# Designing an antibody Fv against TnpA

The target was IS66 family insertion sequence element accessory protein TnpA from Thiolapillus sp., possibly just one domain of it.

Target sequence: MDMSDATEGAPFWQLHIAAWQQSGLTQKAYCEQQELRYSTFGYWVRKLRRAAEPATEKKGRALCR

Starting Fv, numbered sequentially along each chain: VH: EVQLVESGGGLVQPGGSLRLSCAASGFISDIEYDHWVRQAPGKGLEWVASISFRDSRTSYADSVKGRFTISADTSKNTAYLQMNSLRAEDTAVYYCARFERLSAEMSPYGRRRRFYWGQGTLVTVSS VL: DIQMTQSPSSLSASVGDRVTITCRASQSIRGRLAWYQQKPGKAPKLLIYSSYVLESGVPSRFSGSRSGTDFTLTISSLQPEDFATYYCQQMQRYPATFGQGTKVEIK

Modelled complex:
């Protein structure tokens, strides 16, 4: 019986995104190699890109809190 | 600093029962899993049981199935391991481990999960 | 069940050495592997989870890597406080099996 997937947080995805950027692979090929869900990887690339933006650009949308 | 505290260990005869408890010394807002891991004297680590706090699903090692029952009281933020029909080979230090869904610390790039281990409680099964 | 074969069972090394410990999973565990350090008489301490991610407060000389079903814990420059036994654990499926352990002794 498989264990339920643990929710992976930012440190996990930051490490994989950095490794992907150094690999020279497409996101899809990297995810296949690392057995990661491609859609989740893309989501985190965008999420972490937005987190690097100035706070005022992210706006205080209610969904952000 | 939050720590898990196991209790309920002791000396018991073969065939006896013990109930272990795992409580936090402080506040943990979200628990995803509670795990029990044991270590016989001079031996390695052995996973014993797990419970999901989300849906209460449980799993057991084959060596303890039918004899041990893991449970949780989410209102008390406490997990339990009921151990029945104890055998000499159940003699071990029993550790509780918990996985928090979200960390109180926030990075600019997201949330961090926290992991907790207790210091262990000794169970000795001997005539 | 997924067997975790950990090697070596023990090693001796000098302060400053690069130390490498491996675990091999008998089937895919999708990178769901944790590394623990345990000193005599103490509870295990989580070092690395999800193959790569350092737990908070763990020195950066510790790192994890993965190649397929082969997983490696590396200590880049061994320190006297790193004398301990190290365990891997897979967290892909029940039972959540541990490797047998690797005892690291400092010369």
């Amino acid at each position: 019986m498989d264990m339920s997937d643990a929710t992976e947080g930012a440190p996990f995805w930051q490490l994989h995104i950095a490794a992907w950027q150094q690999s020279g692979l497409t996101q899809k090929a990297y995810c296949e190699q690392q057995e990661l869900r491609y859609s989740t990887f893309g989501y985190w690339v965008r999420k972490l890109r937005r987190a690097a933006e100035p706070a005022t650009e992210k706006k205080g949308r209610a969904l952000c809190r | 600093e939050v720590q898990l505290v196991e209790s309920g260990g002791g000396l018991v005869q073969p065939g006896g029962s013990l109930r272990l408890s795992c409580a936090a010394s402080g506040f943990i807002s979200d628990i995803e899993y509670d795990h029990w891991v044991r270590q016989a004297p001079g031996k390695g680590l052995e996973w014993v049981a797990s419970i999901s706090f989300r849906d209460s699903r449980t799993s057991y090692a084959d060596s303890v199935k039918g004899r041990f029952t893991i449970s949780a009281d989410t209102s008390k933020n406490t997990a339990y391991l009921q151990m029945n029909s104890l055998r000499a080979e159940d003699t071990a230090v029993y550790y509780c481990a918990r996985f928090e869904r979200l960390s109180a610390e926030m990075s600019p790039y997201g949330r961090r999960r926290r992991f907790y281990w207790g210091q262990g409680t000794l169970v000795t099964v001997s005539s | 069940d997924i067997q975790m074969t950990q090697s070596p069972s023990s090693l001796s090394a000098s302060v400053g050495d690069r130390v490498t410990i491996t675990c091999r999973a008998s089937q895919s565990i999708r990178g769901r592997l944790a590394w623990y350090q345990q000193k005599p008489g103490k509870a295990p301490k989580l070092l690395i989870y999800s193959s790569y991610v350092l737990e908070s407060g763990v020195p950066s000389r510790f790192s994890g890597s993965r190649s397929g079903t082969d997983f490696t814990l590396t200590i880049s420059s061994l320190q006297p406080e790193d004398f301990a036994t190290y365990y891997c654990q897979q967290m892909q499926r029940y039972p959540a099996t541990f490797g047998q352990g690797t005892k690291v002794e400092i010369k």

Nothing was measured in the lab, so every structure and outcome here is a computer prediction.

## Round 1

VH Arg101Ile/VL Tyr52Ile/VL Gln92Lys was predicted to strengthen binding and became the current lead. In CDR-L2, Tyr52 had rested on target His16 and hydrogen-bonded to target Gln34. Isoleucine gave up that bond but lay against both Leu15 and His16, a helical patch suited to a nonpolar side chain. In CDR-L3, Lys92 kept the backbone hydrogen bond to target Met3 and added a salt bridge to target Asp2. VH 101 made no lasting contact before or after. Either VL edit could explain the gain.

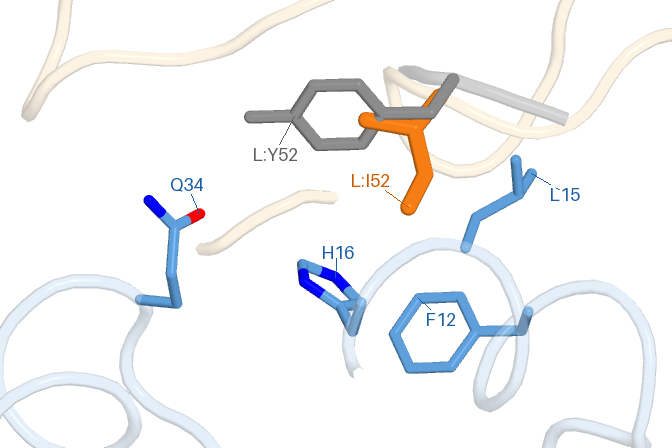
VL Tyr52Ile beside target Phe12, Leu15, His16 and Gln34, with the old side chain gray, the new one orange and target residues blue. These views use one predicted model apiece and draw its polar contacts as dashes; the text follows the consensus of the predictions, so the two can differ.

## Round 2

With VL Ile52Phe/Met91Tyr/Lys92Asn, computed binding went down sharply. The model could not place this variant reliably, so only the former contacts offer clues. Neutral asparagine could not reproduce Lys92's salt bridge to target Asp2. Rigid rings also replaced Ile52, on target Leu15 and His16, and Met91, on target Met3, and may have fitted poorly.

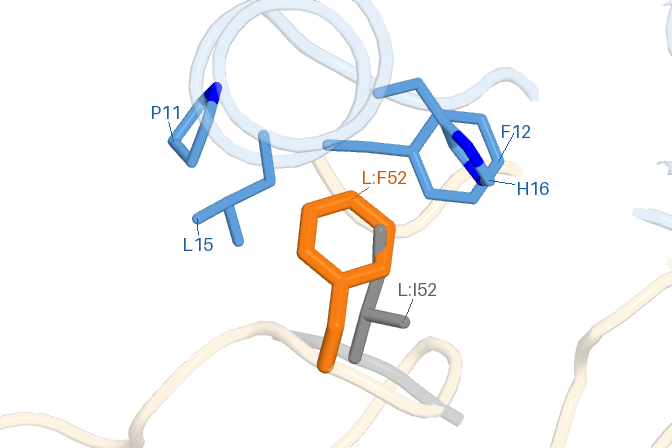
VL Ile52Phe, laid onto the earlier design's pose, with target Pro11, Phe12, Leu15 and His16.

## Round 3

VH Tyr33Trp/VH His35Phe/VL Arg93Tyr was predicted to impair binding, and its pose was uncertain. All three sites faced the target's N-terminus: Tyr33 had hydrogen-bonded to Ser4, His35 had grazed Met3, and Arg93 had paired with Asp2. Larger rings at the two VH sites may have crowded this segment, while the VL edit removed a complementary charge.

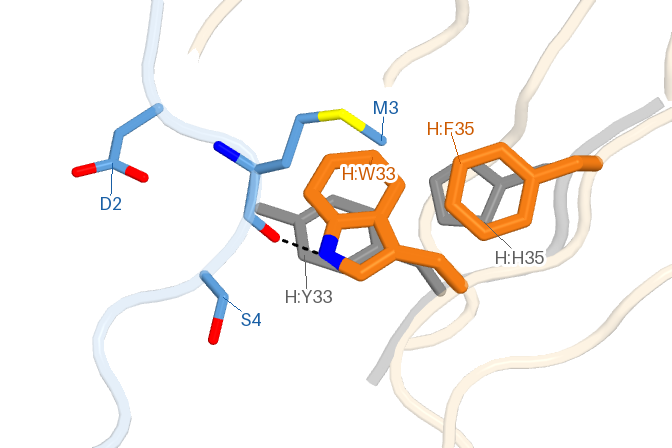
VH Tyr33Trp/His35Phe near target Asp2, Met3 and Ser4.

## Round 4

Predicted binding was reduced by VH Tyr109Asp/VH Arg113Phe/VL Arg30Gly, and no dependable pose emerged. In CDR-H3, Tyr109 had lain against target Ala10 with a backbone hydrogen bond, and Arg113 had touched target Ala6. In CDR-L1, Arg30 had bridged to target Asp5 and leaned on target Glu35. Together the edits made the binder more negative, plausibly a poor match for this acidic region.

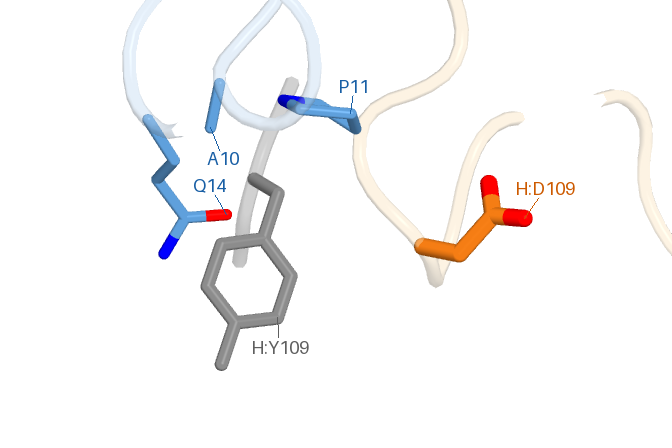
VH Tyr109Asp, superimposed on the earlier design's pose, with target Ala10, Pro11 and Gln14.

## Round 5

VH Tyr109Asn/VL Arg32Phe/VL Tyr94His was much less likely to bind, by the model, which found no convincing placement. Arg32 of CDR-L1 had held target Asp5 by a salt bridge and the target Ser4 backbone by a hydrogen bond, and a phenyl ring can supply neither. Tyr94 of CDR-L3 had covered target Met1 and Met3, while Tyr109 had met target Ala10. Any of the three could have contributed.

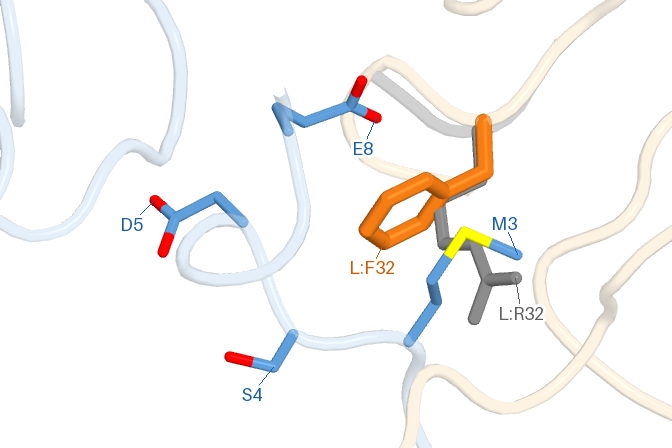
VL Arg32Phe with target Met3, Ser4, Asp5 and Glu8.

## Round 6

VL Ser28Glu/Tyr94His was predicted to weaken binding greatly, and the modelled complex was unreliable. Ser28 of CDR-L1 had hydrogen-bonded to target Glu35, which a glutamate would tend to repel. Histidine at 94 offered the target's Met1 and Met3 a smaller, more polar ring. Its presence in two steep declines cast suspicion on it, although it was never tested alone.

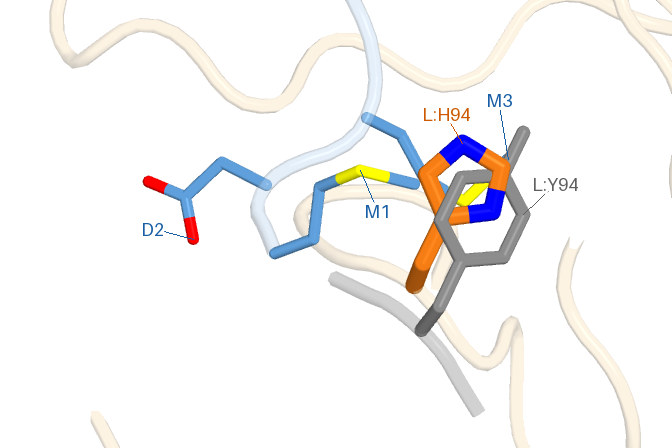
VL Tyr94His, overlaid on the earlier design's pose, with target Met1, Asp2 and Met3.

## Round 7

Computed binding went down with VH Ser59Arg/VL Arg32Lys/VL Arg93Lys, leaving the pose in doubt. The lysines preserved the positive charges facing target Asp5 and Asp2, respectively, but lacked arginine's broad hydrogen-bonding group. In CDR-H2, a long arginine replaced a serine that had only brushed target Met1. Retaining charge was apparently insufficient in this combination.

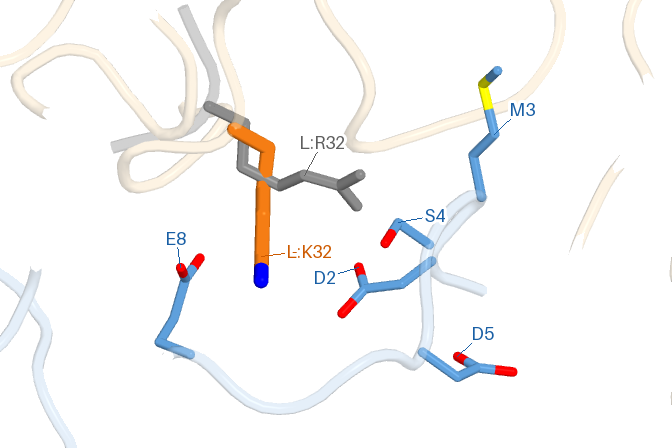
VL Arg32Lys with target Asp2, Met3, Ser4, Asp5 and Glu8.

## Round 8

For VL Arg30Glu/Ser50Gly, predicted binding was greatly reduced, with no trustworthy pose. Reversing the charge at 30 put an acid where arginine had met target Asp5 and Glu35, probably turning attraction into repulsion. Ser50 of CDR-L2 had hydrogen-bonded to target Glu8 and sat against target Phe12, and glycine had no side chain for either job.

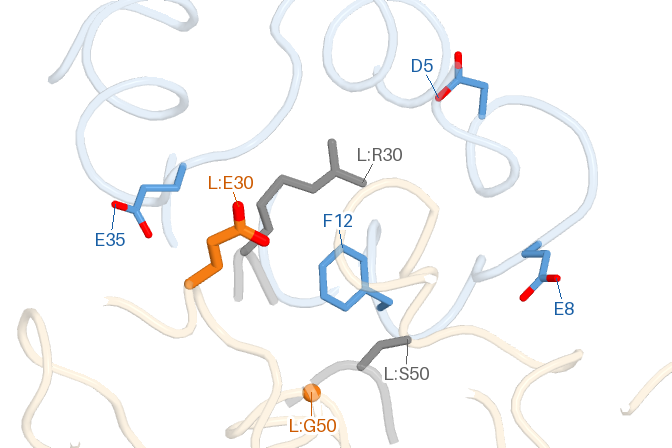
VL Arg30Glu/Ser50Gly with target Asp5, Glu8, Phe12 and Glu35.

## Round 9

VL Gly31Tyr/Ala96Ser was predicted to improve binding greatly and took over as the current lead. Gly31 of CDR-L1 had made no persistent contact. Tyrosine reached target Phe12, His16 and Leu36, and hydrogen-bonded to His16 and to both the side chain and backbone of target Gln34. A ring with a polar tip suits such a mixed surface, making it the likelier contributor, though Ser96 of CDR-L3 also sat closer against target Met3.

Elsewhere, hydrogen bonds from VH Tyr33, VH Tyr109 and VL Ser28 to the target disappeared, so the gain did not require them.

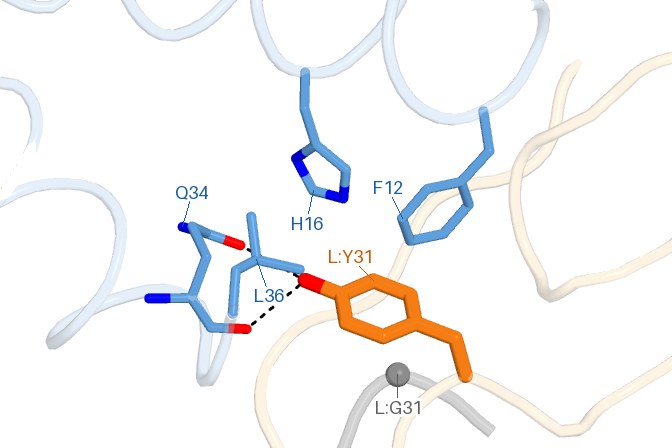
VL Gly31Tyr with target Phe12, His16, Gln34 and Leu36.

## Round 10

VH Asp30Ser/VL Arg93Ser left predicted binding essentially unchanged, and the current lead stayed. VH 30, in CDR-H1, made no stable contact in either form. Ser93 exchanged the salt bridge to target Asp2 for a hydrogen bond. This suggested that the charge at 93 was dispensable here, perhaps because VL Lys92 lay next door.

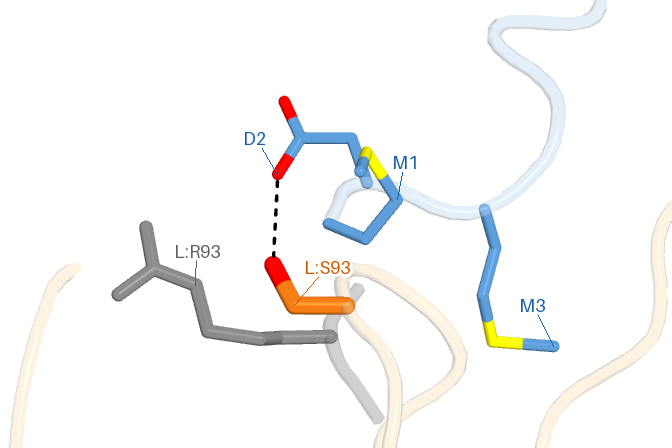
VL Arg93Ser with target Met1, Asp2 and Met3.

## Round 11

By the model, VH Thr58Phe/VL Tyr31Leu/VL Val53Trp was far less likely to bind, and its position on the target was unresolved. Leucine could not make Tyr31's hydrogen bonds to target His16 and Gln34. Tryptophan may have been too large for the spot Val53 of CDR-L2 occupied on target Pro11 and Phe12. Thr58 of CDR-H2 had only skimmed target Met1.

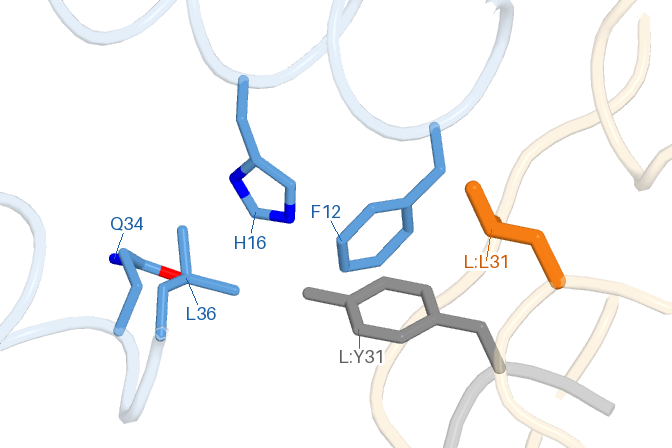
VL Tyr31Leu with target Phe12, His16, Gln34 and Leu36.

## Round 12

Computed binding held about level with VH Ser56Gly/Arg113Phe/Arg114Ile, which was not carried forward. Of these CDR-H2 and CDR-H3 residues, only Arg113 had touched the target, faintly at Ala6, and no replacement made a lasting contact. Small gains elsewhere, including VH Phe99 on target Met3, accompanied the loss of VH Tyr33's contact with target Ser4. Tolerance of Arg113Phe here hinted that the other edits mattered more in round 4.

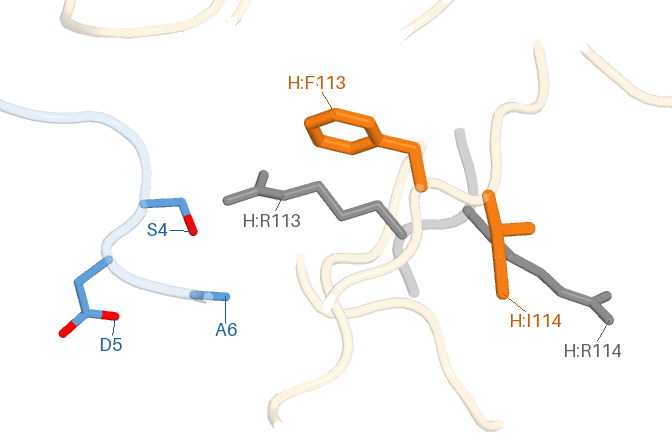
VH Arg113Phe/Arg114Ile near target Ser4, Asp5 and Ala6.

## Round 13

VH Arg57Val/VH Tyr109Ile/VL Ser96Tyr was predicted to weaken binding. Arg57 lost its slight contact with target Met1, and position 109 had no consistent partner either way. Tyr96 failed to keep serine's contact with target Met3, perhaps for lack of room. The pose moved, and despite some new contacts, it lost VL Lys92's backbone bond to target Met3 and VL Arg93's salt bridge to target Asp2.

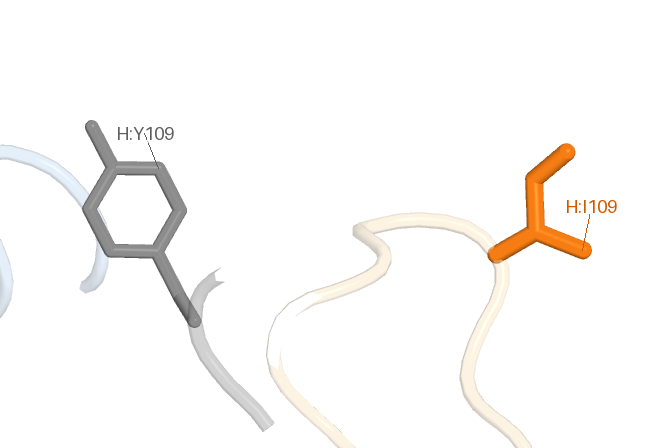
VH Tyr109Ile, with the old binder laid onto the new pose and no target residue near enough to draw.

## Round 14

Predicted binding was improved by VH Tyr33Thr/VH Arg111Asp/VL Met91Leu, which became the current lead with a shifted pose. In CDR-H3, Arg111 had lacked a regular partner, whereas aspartate hydrogen-bonded to the backbone of target Ala10, as suits a short acceptor side chain. Branched Leu91 settled against target Met3, which methionine had by then only grazed. Thr33 gave up the contact with target Ser4, possibly making room for the shift. The edits' individual effects were not separated.

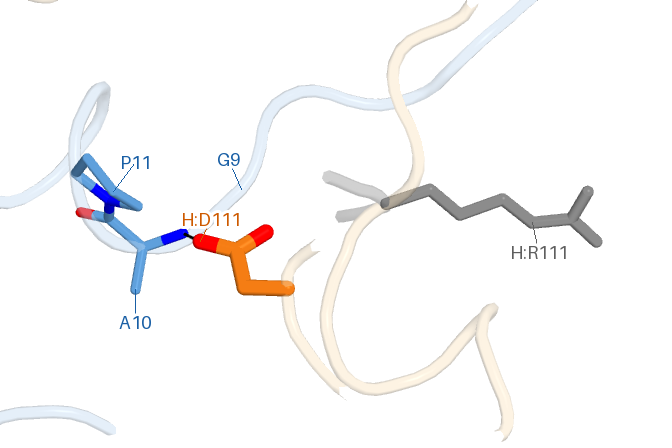
VH Arg111Asp with target Gly9, Ala10 and Pro11, the old binder laid onto the new pose.

## Round 15

VH Glu100Ile/VH Ile101Tyr/VL Tyr49Leu was predicted to impair binding, so the current lead stood. Glu100 lost a marginal contact with target Ser4, and framework Tyr49 lost one with target Pro11. Ile101 had brushed target Ala6, Thr7 and Glu8, while tyrosine brushed only Ala6. VH Tyr109 and Arg113 gained contacts, and these small changes did not clearly explain the decline.

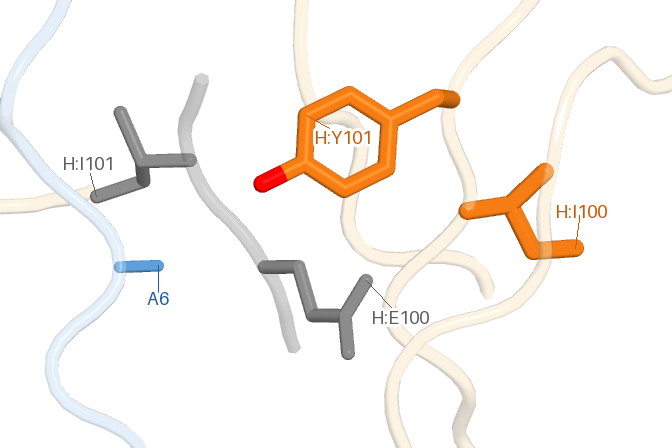
VH Glu100Ile/Ile101Tyr near target Ala6, the old binder laid onto the new pose.

## The best design and what the target favors

The round 14 design was best overall, with predicted binding far above the start and a moderately confident interface. It carried VH Tyr33Thr/Arg101Ile/Arg111Asp and VL Gly31Tyr/Tyr52Ile/Met91Leu/Gln92Lys/Ala96Ser.

Final sequence: VH: EVQLVESGGGLVQPGGSLRLSCAASGFISDIETDHWVRQAPGKGLEWVASISFRDSRTSYADSVKGRFTISADTSKNTAYLQMNSLRAEDTAVYYCARFEILSAEMSPYGDRRRFYWGQGTLVTVSS VL: DIQMTQSPSSLSASVGDRVTITCRASQSIRYRLAWYQQKPGKAPKLLIYSSIVLESGVPSRFSGSRSGTDFTLTISSLQPEDFATYYCQQLKRYPSTFGQGTKVEIK

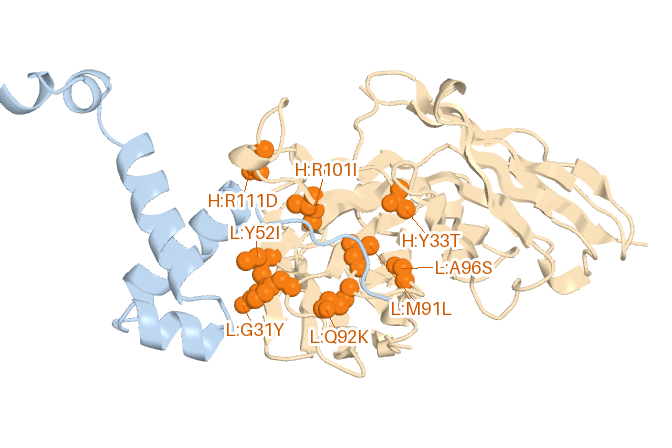
The whole final complex, with the target pale blue, the binder pale orange and side chains that differ from the start as orange spheres.

The predictions favored an interface carried mainly by VL. On the target surface formed by Pro11, Phe12, Leu15, His16 and Leu36, they favored tyrosine at VL 31, also bonding to target Gln34, beside compact hydrophobic residues at VL 52 and 53. VL Ser50 supplied a hydroxyl for target Glu8, and framework VL Arg66 a positive charge for target Glu35.

At the target's N-terminus, they favored VL Tyr94 over Met1 and Met3, modestly sized VL Leu91 and Ser96 against Met3, and VL Lys92 facing Asp2, with arginine or serine at VL 93. CDR-H3 added hydrogen bonds from VH Ser103, Glu105 and Asp111 to target Thr7, Tyr43 and the Ala10 backbone, respectively.

The predictions disfavored combinations that put acids at VL 28 or 30 near target Asp5 and Glu35, placed large rings at VL 53, 91 or 96, or replaced the tyrosines at VL 31 and 94. Because edits always came in groups, each preference remains an inference.